The surface that this nanobody covers on human Protein C10 is built from several helices and neighbouring loops. It is rich in methionine and leucine, with charged and polar side chains among them.

Target sequence: ASASTQPAALSAEQAKVVLAEVIQAFSAPENAVRMDEARDNACNDMGKMLQFVLPVATQIQQEVIKAYGFSCDGEGVLKFARLVKSYEAQDPEIASLSGKLKALFLPPMTLPPHGPAAGGSVAAS

Starting nanobody: QLQLVESGGGLVQAGGSMRLSCAASRNADDYLWGWHRQAPGKQRELVAKIADDRTEYADSVKGRFTISRDNTKNTVYLQMNSLKVEDTAVYYCAAMDFLLPELYWGQGTQVTVSS

Predicted structure:
Amino acid sequence: ASASTQPAALSAEQAKVVLAEVIQAFSAPENAVRMDEARDNACNDMGKMLQFVLPVATQIQQEVIKAYGFSCDGEGVLKFARLVKSYEAQDPEIASLSGKLKALFLPPMTLPPHGPAAGGSVAAS
Amino acid sequence: QLQLVESGGGLVQAGGSMRLSCAASRNADDYLWGWHRQAPGKQRELVAKIADDRTEYADSVKGRFTISRDNTKNTVYLQMNSLKVEDTAVYYCAAMDFLLPELYWGQGTQVTVSS
């Protein structure tokens, strides 16, 4: 098969659409709960962010970007990120959307009183 | 591979100031950076982080510590003012690409605050 399922280059406008859809996916109730739980487990430690938050965030992104020809794995998310980065300098809206996406991975350390104090001592092993 | 080298630690009197540096071996402009510390017998904790132009701090250091970045030097700094004995710890610089499952650590620099 001539499976060029790899994306060609998306235009800046197409990249904005995909990026907005990715960001919206994090707001879906199921995904918001998954991310809140992951952040609670990761509060105050970048090593725990890698362990708990990044896999969930990657999976949510993969589910969206596969519709646009990206592979359903870590390589697909990486290619999407490189595409977005290529537009950030020239497109302020893409830069803004990219910043919102990054913020979803890196919650504020001064969160409202929920899980961080209670959940931060879960044994890592 | 990204290497991080901390410098600037040492002994300082309570109430004093100290600036830590973390030099990266290559450009890492789009990474999340953080300073962690680990006091004897305690768990490592993140005290300051920076991504792009956004900074955040642990409550225990807010108003006293400032994280900043000089992209022209691939270096992240932690300015620590009004130091307290409880700030005594090994301080670690860390950097993470938000899309890759990789986290890079420096070897740490000791900060000792004497009363």

Every structure and change in binding described here comes from prediction, with nothing measured. Residues are numbered sequentially along each chain, without an antibody numbering scheme.

In the starting design, binder residues L32, H36, L46, A94 and L103 gather around target M46. The binder's CDR3 loop also reaches target M49, L50, L78, A81 and F105, while its CDR2 lies along the stretch from target G99 to M109. Each design is made from the best design so far.

## Design 1: D52→Q + E102→V

After D52→Q + E102→V, the binder is predicted to bind about as before. In CDR2, neutral Q52 gives up the salt bridge to target K102, but binder D30 picks up that lysine, which may compensate. In CDR3, V102 only grazes the target, as the glutamate does. Neither edit is kept.

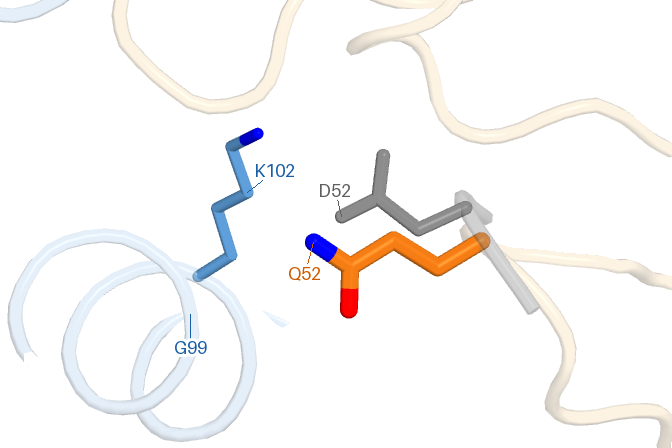
D52→Q beside target G99 and K102, with the old side chain in gray, the new one in orange and target residues in blue. Dashes in these pictures mark polar contacts in a single prediction; the text counts only contacts that most of the models share.

## Design 2: A51→L + E102→G

In this model, A51→L + E102→G appears to leave binding no better or worse. The longer L51 in CDR2 reaches target L106, while G102 makes no lasting contact. The binder shifts and loses hydrogen bonds to the backbone of target N44 and M46, perhaps cancelling the gain. Both edits are dropped.

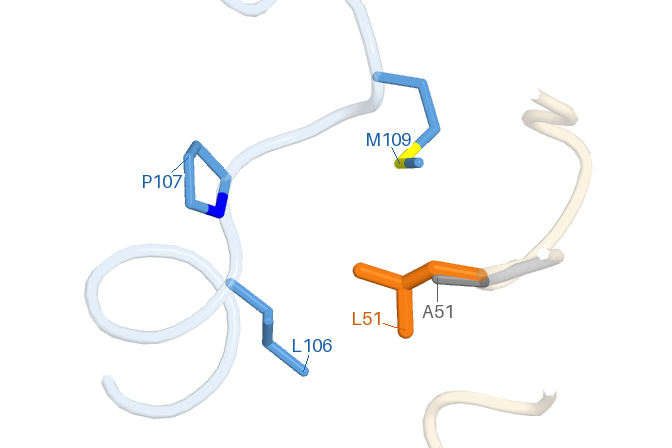
A51→L near target L106, P107 and M109, with the old binder laid onto the new pose.

## Design 3: L99→D

Our model estimates that L99→D diminishes binding. This CDR3 leucine rests on target A81, whereas aspartate forms salt bridges with target K85 and K102. The binder shifts, losing contacts with target L106, P107 and M109. Exposed salt bridges compete with water and may not repay the lost packing, so L99 stays.

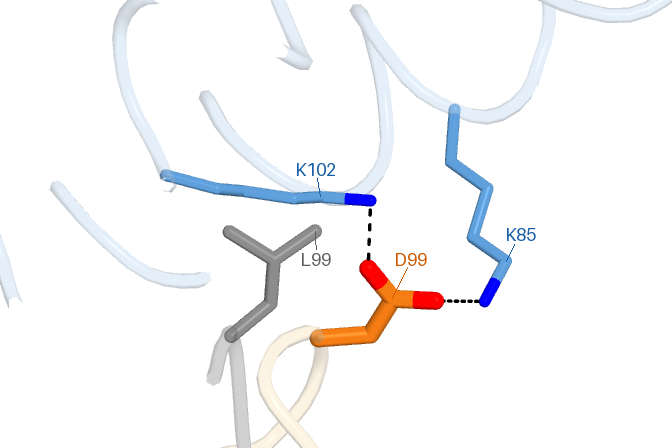
L99→D with target K85 and K102, the old binder overlaid on the new pose.

## Design 4: Y57→L + A58→W

After Y57→L + A58→W, predicted binding is about the same. Both original CDR2 residues merely brush target M109. L57 has no steady partner, while W58 lies against target N44 and hydrogen bonds to it. The pose shifts and binder K49 loses its hydrogen bond to the backbone of target P107, suggesting an even trade. The edits are set aside.

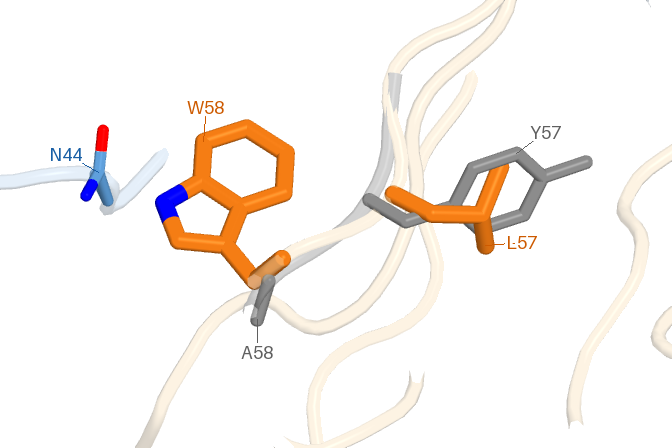
Y57→L + A58→W with target N44, the old binder overlaid on the new pose.

## Design 5: L103→H

In this model, L103→H appears to leave the binder far worse at binding. The CDR3 leucine sits against target M46, and with histidine the binder cannot be placed reliably. A polar ring plausibly suits that methionine poorly, although there are no new contacts to inspect. L103 stays.

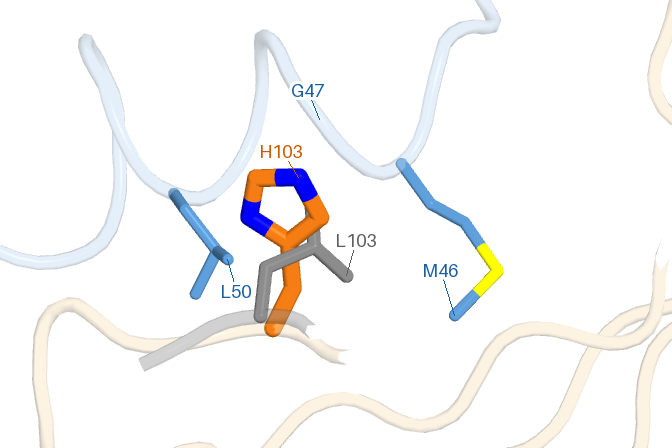
L103→H near target M46, G47 and L50.

## Design 6: Y57→L + L100→W

Our model estimates that Y57→L + L100→W weakens binding. Binder L100 in CDR3 leans on target L78, and the edited complex has no dependable structure. Since Y57→L is tolerated in design 4, the bulky tryptophan is the likelier cause, but neither edit is tested alone. Both are discarded.

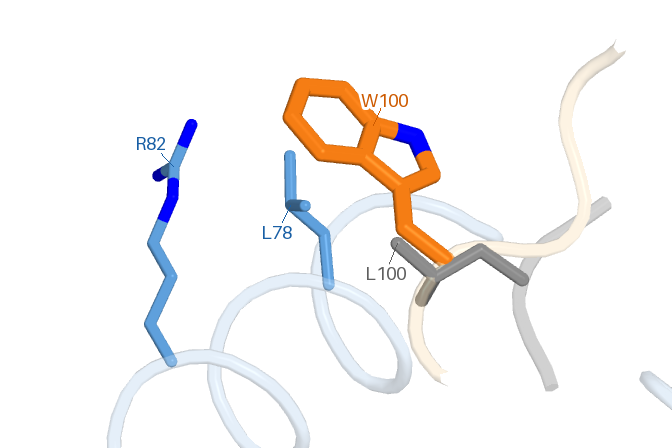
L100→W near target L78 and R82, with the old binder laid onto the new pose.

## Design 7: M96→I + L103→H

After M96→I + L103→H, the binder is expected to bind more loosely. The original CDR3 pair covers target M46, M49 and L50, and the new pair leaves the pose uncertain. Histidine alone already has that effect, and I96 does not restore a reliable pose. Neither edit is kept.

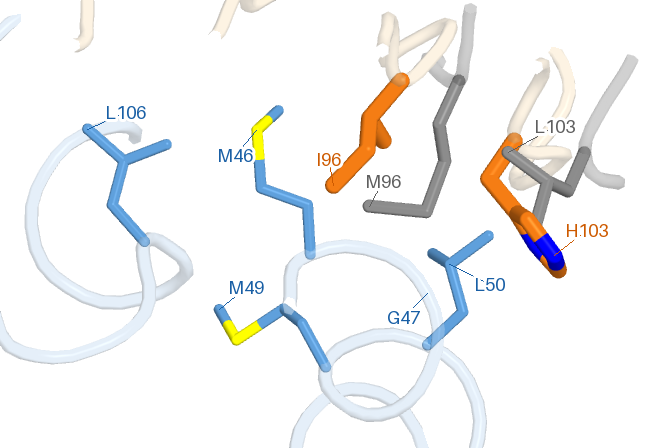
M96→I + L103→H among target M46, M49, L50 and L106.

## Design 8: L103→W

In this model, L103→W appears to make binding far worse. No trustworthy pose emerges to show what replaces the leucine's contact with target M46. Tryptophan is largely hydrophobic, so size and shape probably matter here as well as polarity. Leucine is retained.

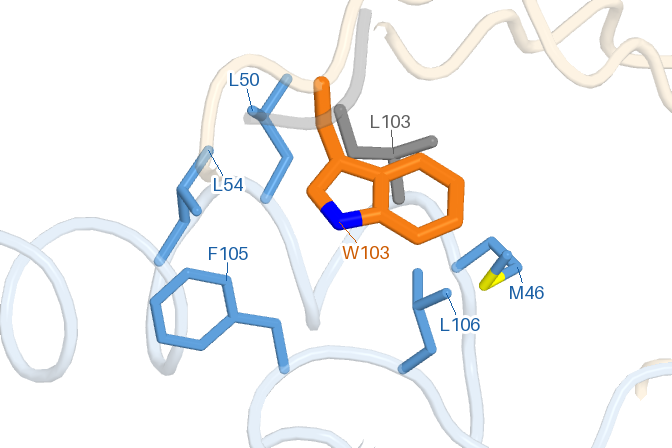
L103→W near target M46, L50, L54 and F105, with the old binder laid onto the new pose.

## Design 9: A94→L + E102→Y

Our model estimates that A94→L + E102→Y greatly diminishes binding. The small A94 at the base of CDR3 touches target M46, and the edited binder has no settled placement. Binder position 102 tolerates other edits, so crowding by L94 is a reasonable, unproven explanation. Both edits are dropped.

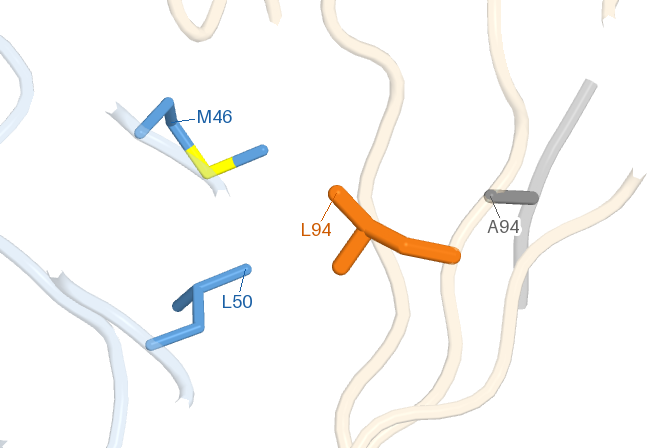
A94→L beside target M46 and L50.

## Design 10: M96→I + F98→V

After M96→I + F98→V, the binder is predicted to bind more loosely. In a shifted pose, I96 meets target M46 instead of M49 and L50, while V98 keeps target K102 but loses F105. These shorter, branched side chains may cover the hydrophobic surface less fully. The starting design remains the best so far.

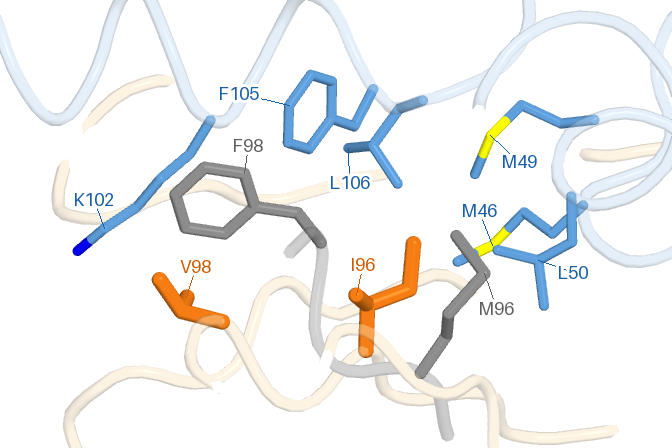
M96→I + F98→V with target M46, M49, L50, K102 and F105.

## Design 11: A94→L + L103→I

In this model, A94→L + L103→I appears to leave the binder far worse at binding. Both edits alter side chains that touch target M46, and the resulting pose is unreliable. Their effects cannot be separated, but a close fit around that methionine again seems important. Neither is kept.

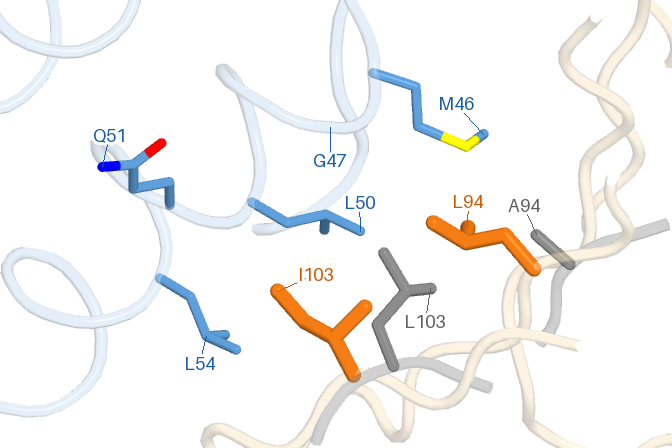
A94→L + L103→I near target M46, G47, L50 and L54.

## Design 12: L100→D

Our model estimates that L100→D slightly boosts binding. Aspartate gives up most of the leucine's contact with target L78, while binder L99 gains target K85 and binder P101 gains target L54. The benefit may therefore come from how the neighbouring residues settle. This becomes the best design so far, and D100 is carried forward.

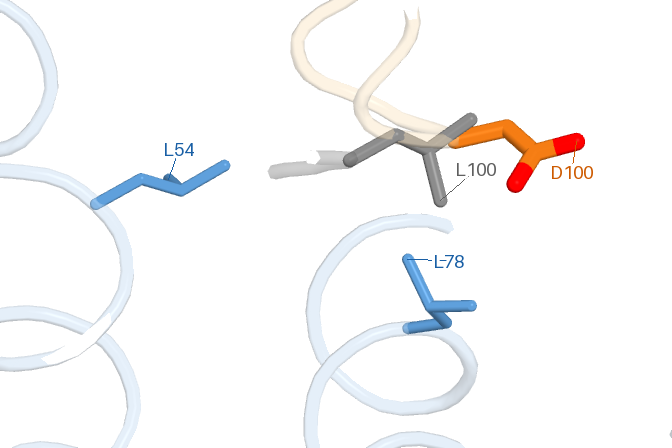
L100→D with target L54 and L78.

## Design 13: M96→Y + L103→Y

After M96→Y + L103→Y, the binder is expected to bind about as before, though in a different pose. Y96 trades target M49 and L50 for L54, P55 and a hydrogen bond to T58. Y103 trades target M46 for L50 and Q51. The new arrangement may explain why a ring is tolerated at binder position 103 here. The edits are not kept.

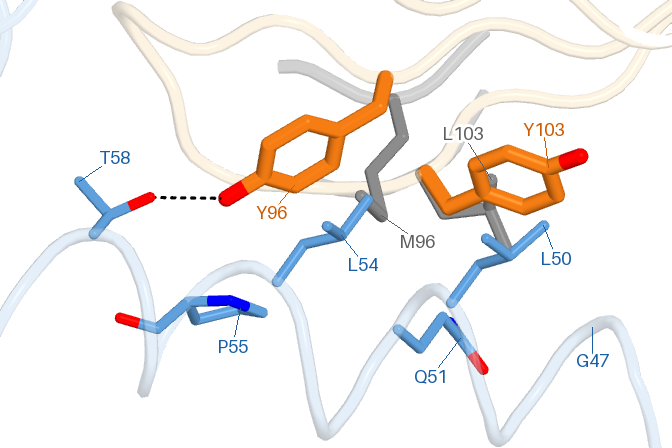
M96→Y + L103→Y with target L50, Q51, L54, P55 and T58, the old binder overlaid on the new pose.

## Design 14: D30→E + A95→F

In this model, D30→E + A95→F probably leaves the binder worse at binding. In CDR1, E30 preserves the aspartate's salt bridge to target K85, and in CDR3, F95 only skims target M46, like the alanine. Binder L99 loses target K85, but other contacts form, so there is no clear explanation. The pair is set aside.

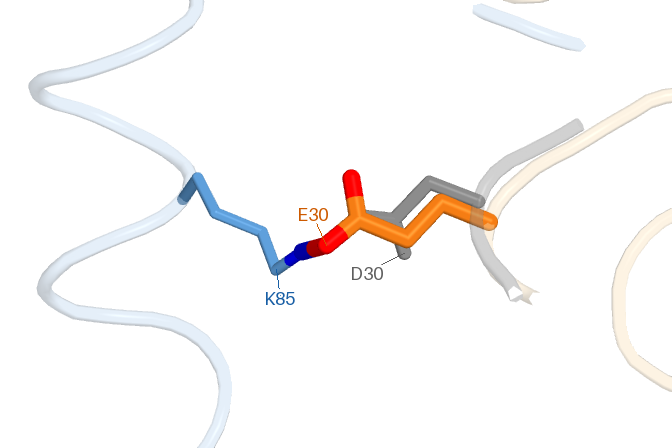
D30→E beside target K85.

## Design 15: G34→A

Our model estimates that G34→A leaves binding essentially unchanged. The added methyl group in CDR1 firms up a faint contact with target M46. Among other changes, binder L46 loses its backbone hydrogen bond with target N44, possibly offsetting this. Glycine stays.

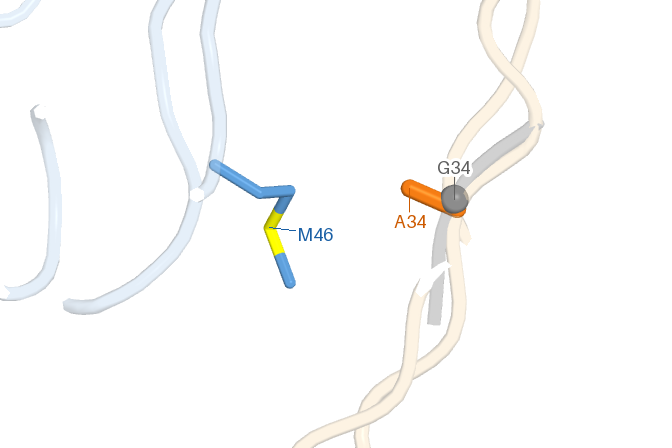
G34→A beside target M46, with the old binder laid onto the new pose.

## Design 16: M96→F + P101→Y

After M96→F + P101→Y, the binder is predicted to bind far more tightly. F96 keeps target M49 and L50 and adds L54 and F105. Where proline touches only target L54, Y101 also reaches target V77, L78 and F105 and hydrogen bonds to Q61. The rings seem to fill out a broad hydrophobic patch, with tyrosine also satisfying a polar partner. Neither edit can take the credit alone, and both enter the best design so far.

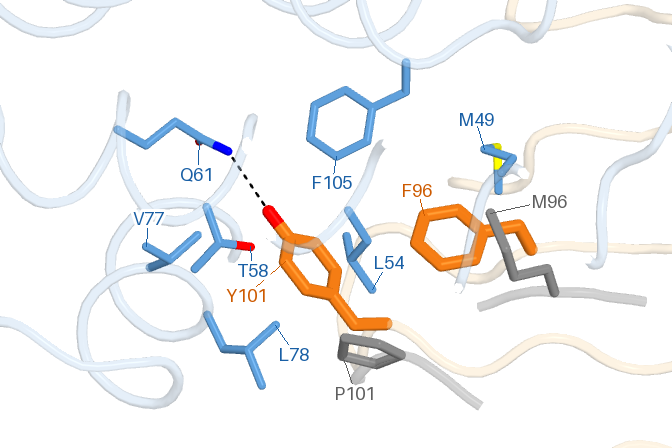
M96→F + P101→Y among target M49, L54, Q61, V77, L78 and F105.

## Design 17: R54→N

In this model, R54→N appears to leave binding no better or worse. Both CDR2 side chains hydrogen bond to the backbone of target G99, while packing moves from target G99 to A103. Arginine's length and charge thus seem dispensable, but with no gain, R54 stays.

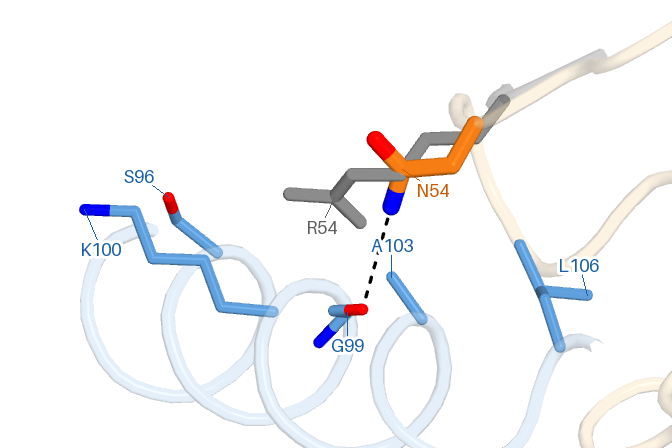
R54→N near target S96, G99 and A103.

## Design 18: D52→L + Y101→R

Our model estimates that D52→L + Y101→R diminishes binding. L52 touches target G99 but forfeits the salt bridge to target K102. R101 keeps most of the tyrosine's partners, losing target V77 and adding a hydrogen bond to target T58. The cost could lie in placing a charge against a hydrophobic patch, in the lost salt bridge, or in both. Neither edit is kept.

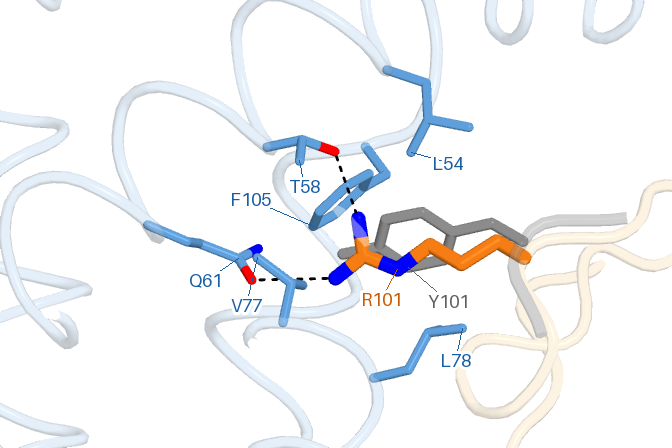
Y101→R with target L54, T58, Q61, V77, L78 and F105.

## Design 19: K49→T + A95→F

After K49→T + A95→F, the binder is expected to bind slightly more tightly. In CDR2, T49 gives up the lysine's contacts with target L106 and P107 and only grazes M109. F95, like alanine, hardly meets target M46. Elsewhere, binder Y31 gains target K102 and binder A51 gains target L106, while binder D30 loses target K85. The edited residues' own contacts do not explain the improvement, which may be indirect. Both edits are kept.

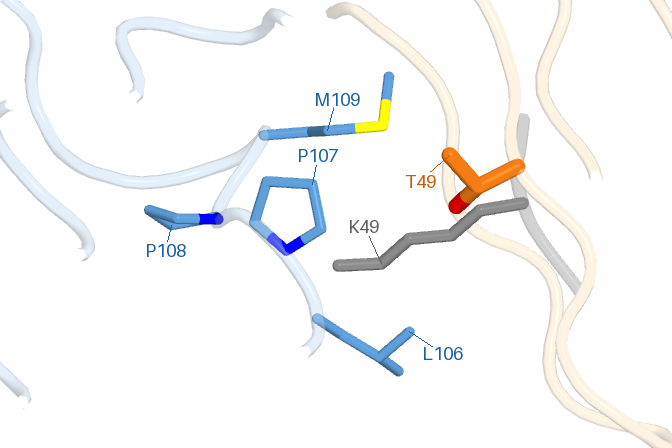
K49→T near target L106, P107, P108 and M109.

## The resulting design

Design 19 is the best overall and is predicted to bind far better than the start. It carries K49→T + A95→F + M96→F + L100→D + P101→Y.

Final nanobody: QLQLVESGGGLVQAGGSMRLSCAASRNADDYLWGWHRQAPGKQRELVATIADDRTEYADSVKGRFTISRDNTKNTVYLQMNSLKVEDTAVYYCAFFDFLDYELYWGQGTQVTVSS

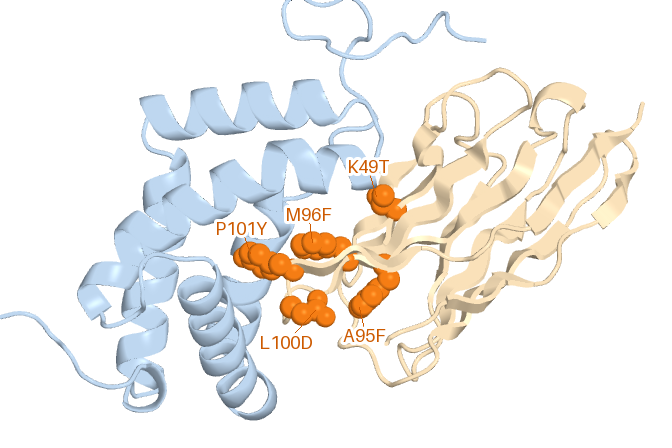
The whole final complex, with the target in pale blue, the binder in pale orange and side chains that differ from the start as orange spheres.

## What this target wants

The predictions favor a snug enclosure of target M46 by binder L32, H36, L46, a small A94 and a leucine at 103. Beside it, framework R44 pairs with target D45, and binder L46 makes a backbone hydrogen bond with target N44.

Across the target's hydrophobic patch of M49, L54, V77, L78 and F105, they favor aromatic CDR3 side chains: phenylalanines at 96 and 98, and a tyrosine at 101 that also hydrogen bonds to target Q61. Leucine is preferred to aspartate at binder position 99, while the reverse holds slightly at 100. Binder positions 54 and 102 appear more forgiving.

The predictions argue against bulk at binder position 94, histidine or tryptophan at 103, and shortening 96 and 98 together. They also discourage trading hydrophobic packing for new salt bridges, since an added contact can be offset by losses elsewhere in the interface.